# Side-chain preferences at a nanobody interface with a Hymenobacter PsbP domain protein

## The site and the starting binder

A surface that mixes nonpolar and charged groups poses a double problem: a binder must cover the hydrophobic side chains while compensating any charge it removes from water. The site considered here, on a PsbP C-terminal domain-containing protein from Hymenobacter, sets aliphatic and aromatic residues beside glutamates and an arginine. All structures and effects on binding below are computed predictions, not measurements.

Target sequence: MRYLLRFLILLFLTLPAAAQKYNTALGTAPAGFRWQALPDIKAAMPLPEGWYYKADGQKGATTYFLTRDEIGESGEFQTGASLNVVRKVKAKTGRQAADYAELLMLRTGFGPGQQQLDKTSSVDGPFYKRAVRYREAPSEAEPRVVYQMALANAKTDTLYLLTFESPEKDWAEAWKLGEVMLRELVLDARL

Starting nanobody (VHH, 118 residues): EVQLVESGGGVVQPGGSLRLSCAASGFTLSLYIMAWYRQAAGIERELIASIFGARSKDYVDSVKGRFTISRDNSENTMYLQMNSLRAEDTGLYYCARSDIFRSLKRYWGQGTLVTVSS

Numbering is sequential along each chain and follows no antibody scheme. Of the binder's three complementarity-determining loops, CDR1 initially rests Leu31 against a target helix, CDR2 places Phe52 against target Val86, Lys92 and Thr93, and CDR3 reaches across the target's strands. Each step modifies the best design so far, the incumbent, and is compared with it.

## CDR3 and the neighboring loops

In step 1, changing leucine 31 to valine and phenylalanine 101 to leucine greatly weakens the predicted association. In the incumbent, binder Leu31 lies against target Tyr100 and Leu103, while Phe101 sits among target Leu104, Met105, Gln148 and Leu161. The variant cannot be placed reliably on the target. Both side chains shrink, so lost hydrophobic packing is a plausible cause, but their effects cannot be separated.

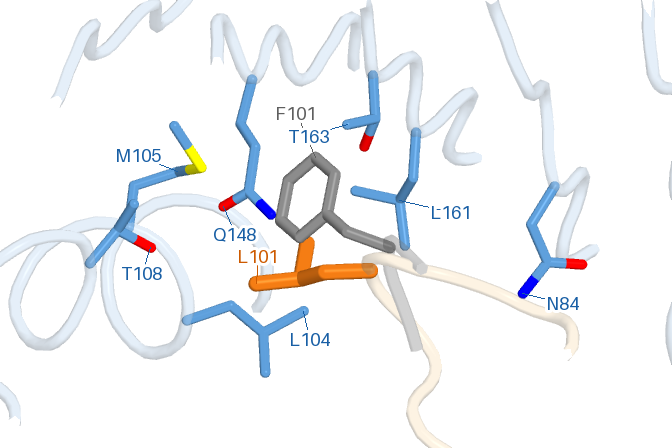
Phenylalanine 101 to leucine near target Leu104, Met105, Gln148 and Leu161, with the old side chain gray, the new one orange and target residues blue. Here and below, any dashes link polar atoms that lie close in one sampled model; a bond that most other predictions lack is treated as absent in the text.

In step 2, substituting isoleucine 100 to leucine and serine 103 to proline makes the modelled interaction stronger, and both are carried forward. Binder Leu100 keeps the backbone hydrogen bond to target Asn84 and contact with target Tyr100 and Leu104, though not Leu161. Where Ser103 only grazes the target, Pro103 rests on its Thr63 and Phe65. The gain comes despite the loss of backbone hydrogen bonds from binder Phe101 to target Ser82 and Asn84. Proline may add nonpolar contact and stiffen the loop, although neither substitution is tested alone.

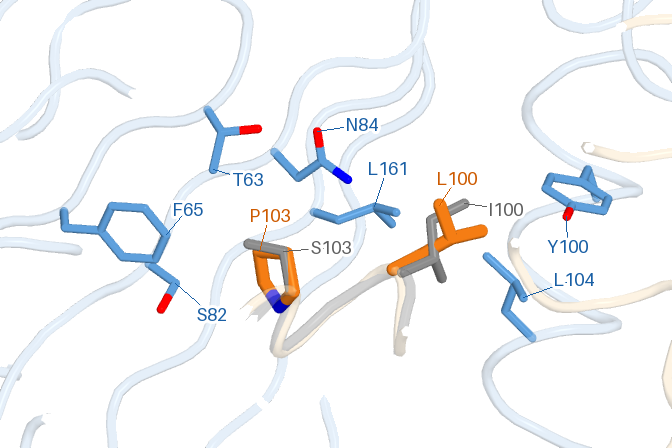
Isoleucine 100 to leucine and serine 103 to proline, with target Thr63, Phe65, Asn84, Tyr100 and Leu104.

In step 3, the sequence containing leucine 31 to aspartate, arginine 55 to lysine and leucine 104 to isoleucine is predicted to bind more loosely, so the incumbent stands. Asp31 gives up the leucine's packing and its backbone hydrogen bond to target Tyr100, Lys55 loses a marginal contact, and binder Phe52 leaves target Val86. Ile104 retains target Phe65, Ile71 and Phe77 and adds Gly75 and Glu76. A carboxylate facing a nonpolar helix surface is the likeliest liability, though it is not isolated here.

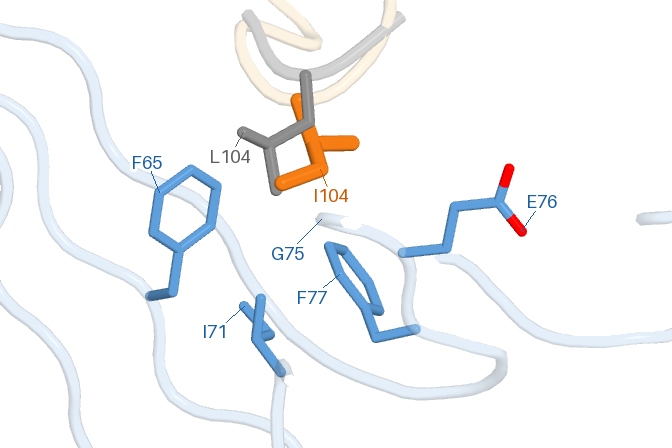
Leucine 104 to isoleucine, with target Phe65, Ile71, Gly75, Glu76 and Phe77.

Step 4 combines leucine 29 to valine, tyrosine 32 to phenylalanine and arginine 55 to glutamate, and is expected to strengthen the complex. All three enter the incumbent. Binder Tyr32 only brushes target Thr108, whereas Phe32 lies against target Leu104. Neither Val29 nor Glu55 makes a persistent contact, and binder Lys105 loses its salt bridge to target Glu136. Removing the hydroxyl may let the ring settle on the hydrophobic helix, but the gain belongs to the set.

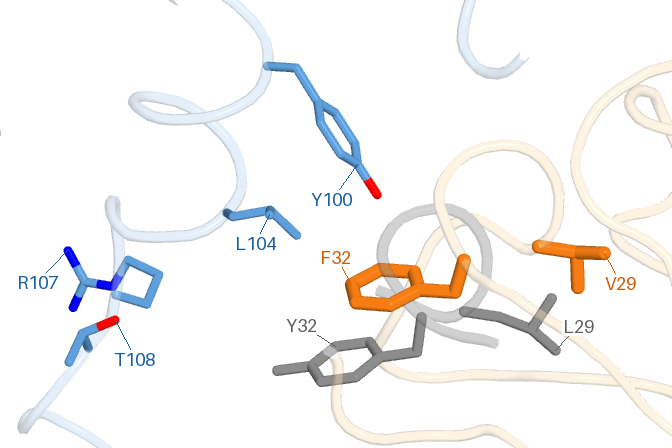
Tyrosine 32 to phenylalanine and leucine 29 to valine, with target Tyr100, Leu104, Arg107 and Thr108.

## CDR3 along the target's strands

In step 5, predicted binding after phenylalanine 101 to arginine deteriorates sharply. The incumbent's Phe101 nestles among target Met105, Gln148, Met149 and Leu161, and its backbone hydrogen bonds to target Thr163. With arginine, no dependable binding arrangement emerges, and Phe101 stays. This single substitution suggests that the largely nonpolar pocket cannot repay the cost of stripping water from a charged group.

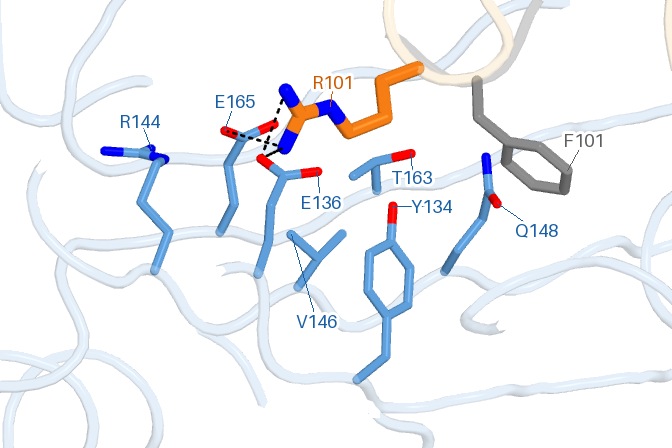
Phenylalanine 101 to arginine, with target Tyr134, Glu136, Gln148, Thr163 and Glu165.

In step 6, the variant with arginine 102 to asparagine, proline 103 to valine and lysine 105 to arginine is a far worse predicted binder and is set aside. Binder Arg102 forms salt bridges with target Glu136 and Glu165, hydrogen bonds to Tyr134 and lies along Val146 and Thr163, despite the nearby target Arg144. The shorter, neutral Asn102 manages a hydrogen bond to target Glu165 and contact with Phe77. Val103 loses target Phe65. Arg105 pairs with the same glutamates without rescuing the variant, which suggests that supplying positive charge is not enough.

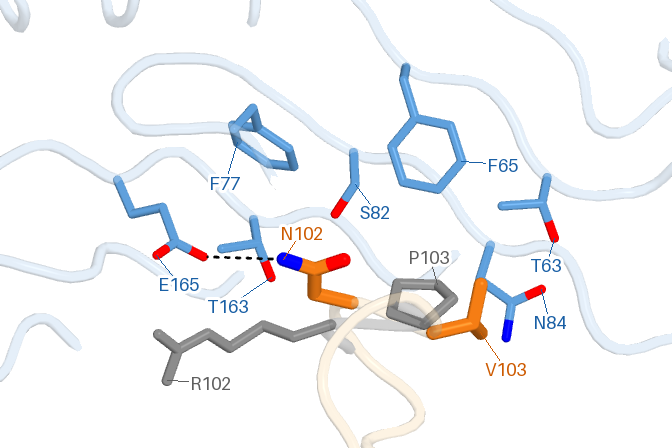
Arginine 102 to asparagine and proline 103 to valine, with target Thr63, Phe65, Phe77, Asn84 and Glu165.

In step 7, arginine 106 to lysine does not appreciably alter the computed association, and Arg106 remains. Neither side chain engages the target steadily, consistent with tolerance of a charge-preserving exchange. Binder Phe101 gains contact with target Ala150 without evident benefit.

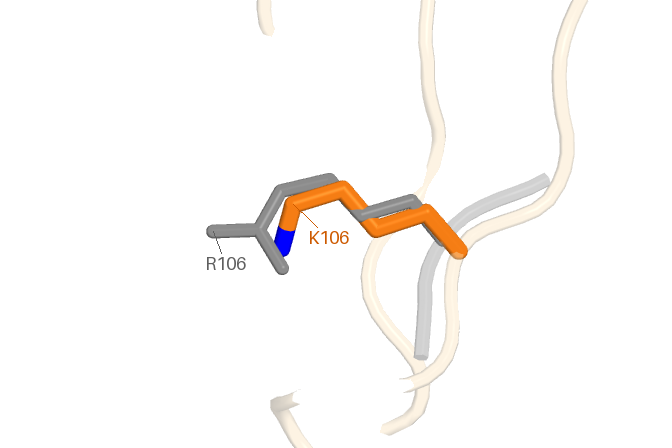
Arginine 106 to lysine, with no target residue near enough to be drawn.

## CDR2 and the CDR3 contacts

In step 8, phenylalanine 52 to tyrosine makes the predicted interaction weaker and is not kept. Binder Phe52 spans target Val86, Lys92, Thr93 and Tyr100, whereas Tyr52 touches only Lys92. The hydroxyl may need room or a polar partner that this patch does not offer. New contacts from binder Leu100 to target Leu161 and from binder Phe101 to target Ala150 do not compensate.

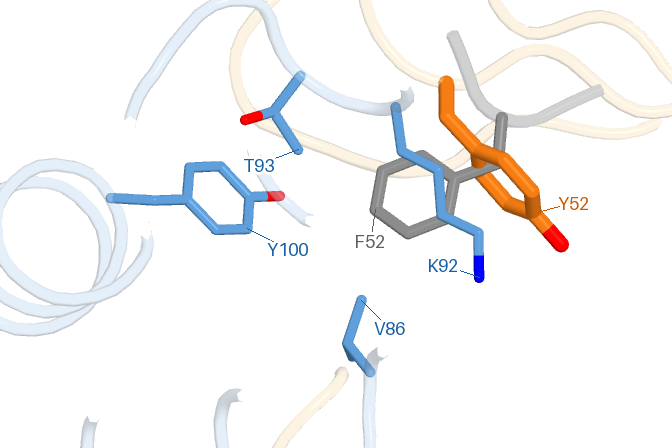
Phenylalanine 52 to tyrosine, with target Val86, Lys92, Thr93 and Tyr100.

In step 9, the sequence containing glutamate 55 to glycine and lysine 105 to arginine is modelled to bind about as tightly as the incumbent, which is retained. Position 55 has no lasting contact in either form. Binder Lys105 scarcely reaches target Glu136, while Arg105 forms a salt bridge with it but also approaches target Arg144. Attraction and repulsion may roughly cancel. The result also points toward positions 102 and 103 as the source of the loss in step 6.

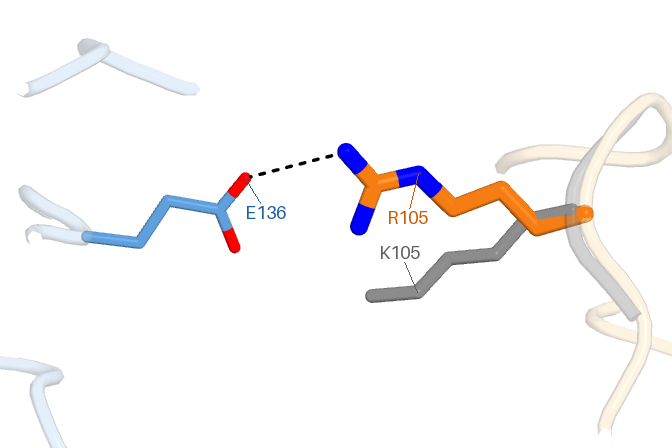
Lysine 105 to arginine, with target Glu136.

In step 10, phenylalanine 52 to threonine is expected to weaken the complex, and Phe52 stays. Binder Thr52 touches target Lys92 and hydrogen bonds to its backbone, but no longer reaches target Val86, Thr93 or Tyr100. Taken with the tyrosine variant, this suggests that broad nonpolar coverage is worth more here than an added polar group.

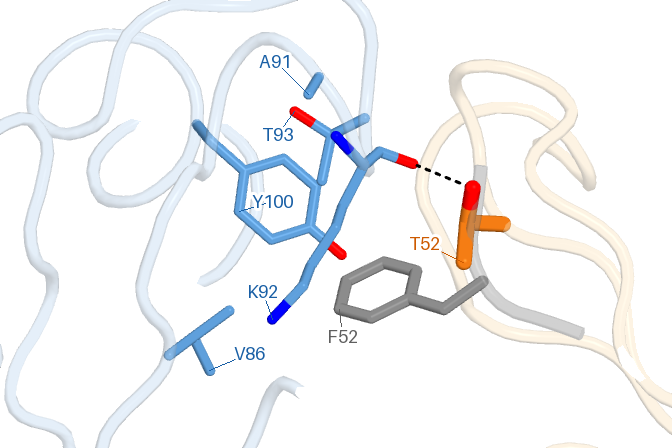
Phenylalanine 52 to threonine, with target Val86, Ala91, Lys92, Thr93 and Tyr100.

In step 11, computed binding after phenylalanine 52 to proline and phenylalanine 101 to leucine deteriorates, and neither is adopted. Pro52 has no stable hold on the target. Leu101 keeps target Gln148, Leu161 and the backbone hydrogen bond to Thr163, but trades Met105 and Met149 for target Leu104. The binder shifts: its Leu31 meets target Thr93, backbone hydrogen bonds from its Leu31 and Gly53 to target Tyr100 and Lys92 break, and its Arg102 leaves target Val146. Leucine can therefore occupy the pocket in the model, although both variants containing it fare poorly.

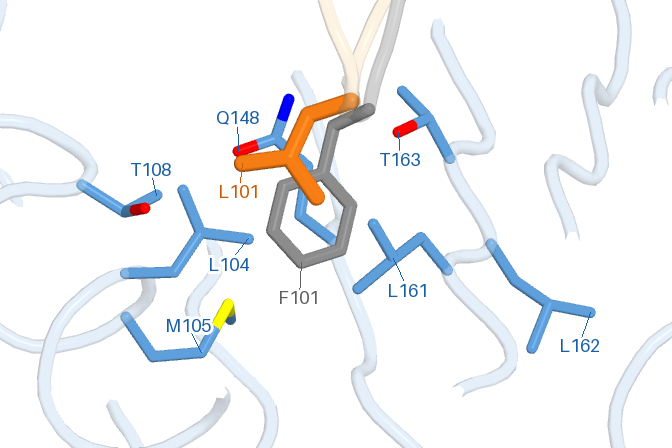
Phenylalanine 101 to leucine, with target Leu104, Met105, Gln148, Leu161 and Thr163.

In step 12, the variant with phenylalanine 101 to threonine and arginine 102 to phenylalanine is predicted to be a far worse binder than the incumbent and is discarded. Its position on the target is too uncertain to assign contacts. It removes both the ring that fills the pocket and the charge that pairs with target Glu136 and Glu165, and a ring one position along apparently cannot make up for this.

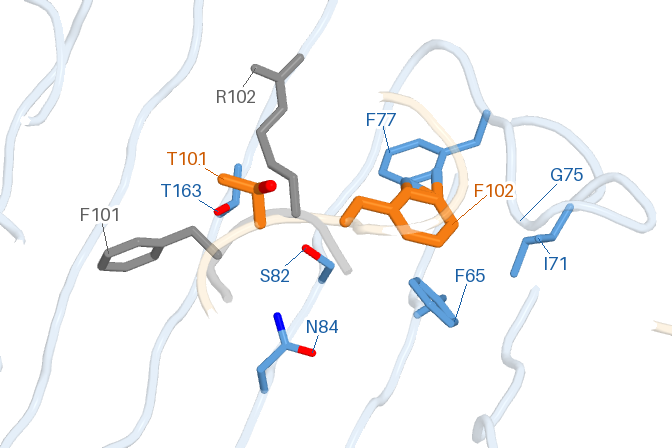
Phenylalanine 101 to threonine and arginine 102 to phenylalanine, with target Phe65, Phe77, Ser82, Asn84 and Thr163.

## The loop bases and the patch around target Phe65

In step 13, serine 98 to phenylalanine strengthens the predicted association and joins the incumbent. Neither residue contacts the target consistently. Elsewhere, binder Pro103 gains target Ser82, binder Gly53 loses its backbone hydrogen bond with target Lys92, and binder Arg102 loses target Val146. These changes do not explain the gain; an effect on CDR3 shape is one possibility.

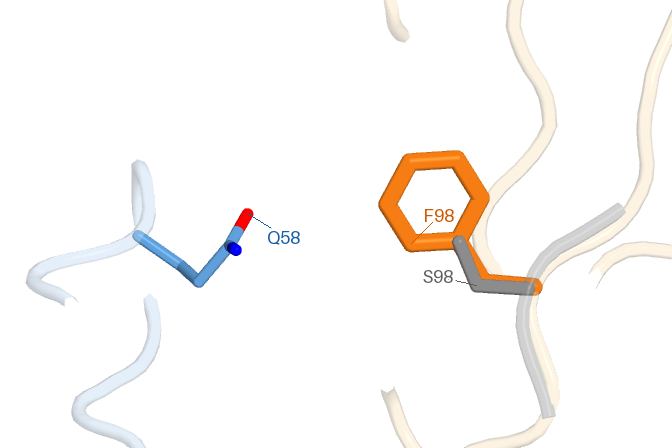
Serine 98 to phenylalanine, with target Gln58.

In step 14, isoleucine 33 to glutamate makes the modelled interaction stronger and is carried forward. This CDR1 position lacks a steady target contact before and after, and the only addition is packing between binder Phe101 and target Leu162. The effect appears indirect, and the contacts leave its cause open.

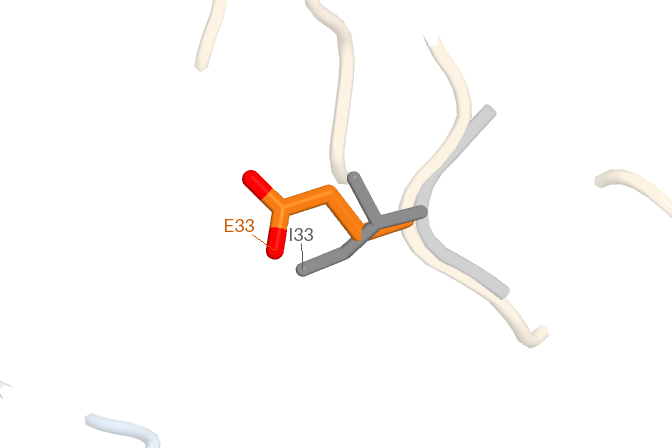
Isoleucine 33 to glutamate, with no target residue close enough to be shown.

In step 15, the sequence containing proline 103 to leucine is predicted to bind more loosely, so Pro103 is kept. Binder Leu103 preserves contact with target Thr63 and Phe65 and adds Asn84. Binder Phe101 regains a backbone hydrogen bond to target Ser82, and binder Arg102 again touches target Val146. Added contacts do not account for a loss, so proline's value may lie in restraining the backbone.

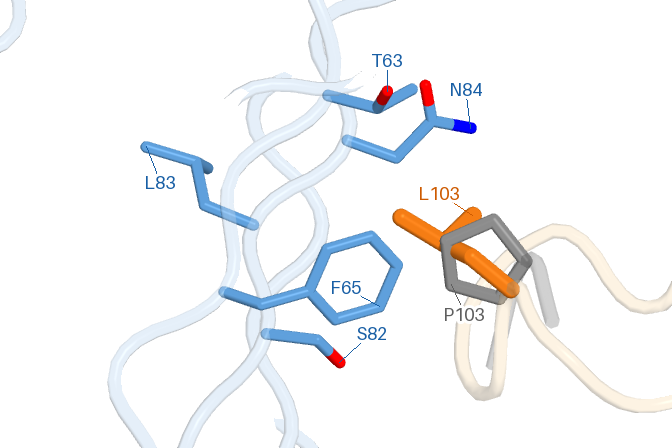
Proline 103 to leucine, with target Thr63, Phe65, Ser82, Leu83 and Asn84.

## The whole interface

The best design overall is that of step 14, with a confidently modelled interface and far better predicted binding than the start. It carries Val29, Phe32, Glu33, Glu55, Phe98, Leu100 and Pro103.

Final sequence: EVQLVESGGGVVQPGGSLRLSCAASGFTVSLFEMAWYRQAAGIERELIASIFGAESKDYVDSVKGRFTISRDNSENTMYLQMNSLRAEDTGLYYCARFDLFRPLKRYWGQGTLVTVSS

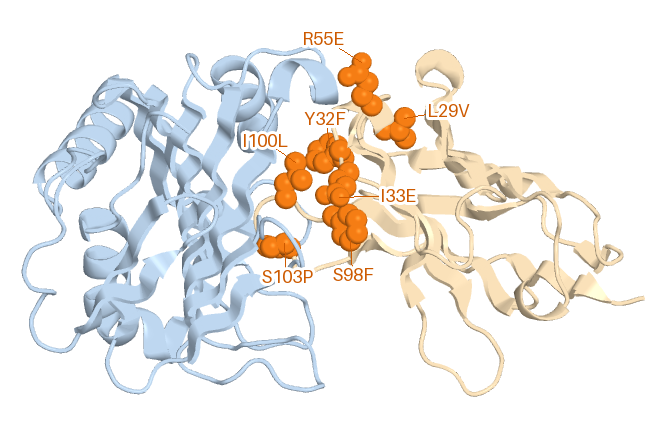
The final complex, with the target pale blue, the binder pale orange and side chains that differ from the start as orange spheres.

The predictions favor an interface built around CDR3. Binder position 101 calls for a large nonpolar ring in the pocket formed by target Met105, Gln148, Met149 and Leu161. Position 102 appears best served by arginine reaching target Glu136, Glu165 and Tyr134, although it is changed only in combination. Proline is preferred at 103. Aliphatic side chains complete the loop, with binder Leu100 against target Tyr100 and Leu104, and the binder's own Leu104 against target Phe65, Ile71 and Phe77.

In the other loops, the favored design sets nonpolar Leu31 and Phe32 against the target helix and Phe52 across target Val86, Lys92 and Thr93. Binder Phe98 and Glu33 each improve predicted binding without steady contact, while positions 55, 105 and 106 appear tolerant of the exchanges in steps 7 and 9. The predictions disfavor arginine at 101, tyrosine or threonine at 52, leucine at 103, and combinations that remove Leu31, Phe101 or Arg102. An extra salt bridge or hydrogen bond is not, by itself, a sign of a better design.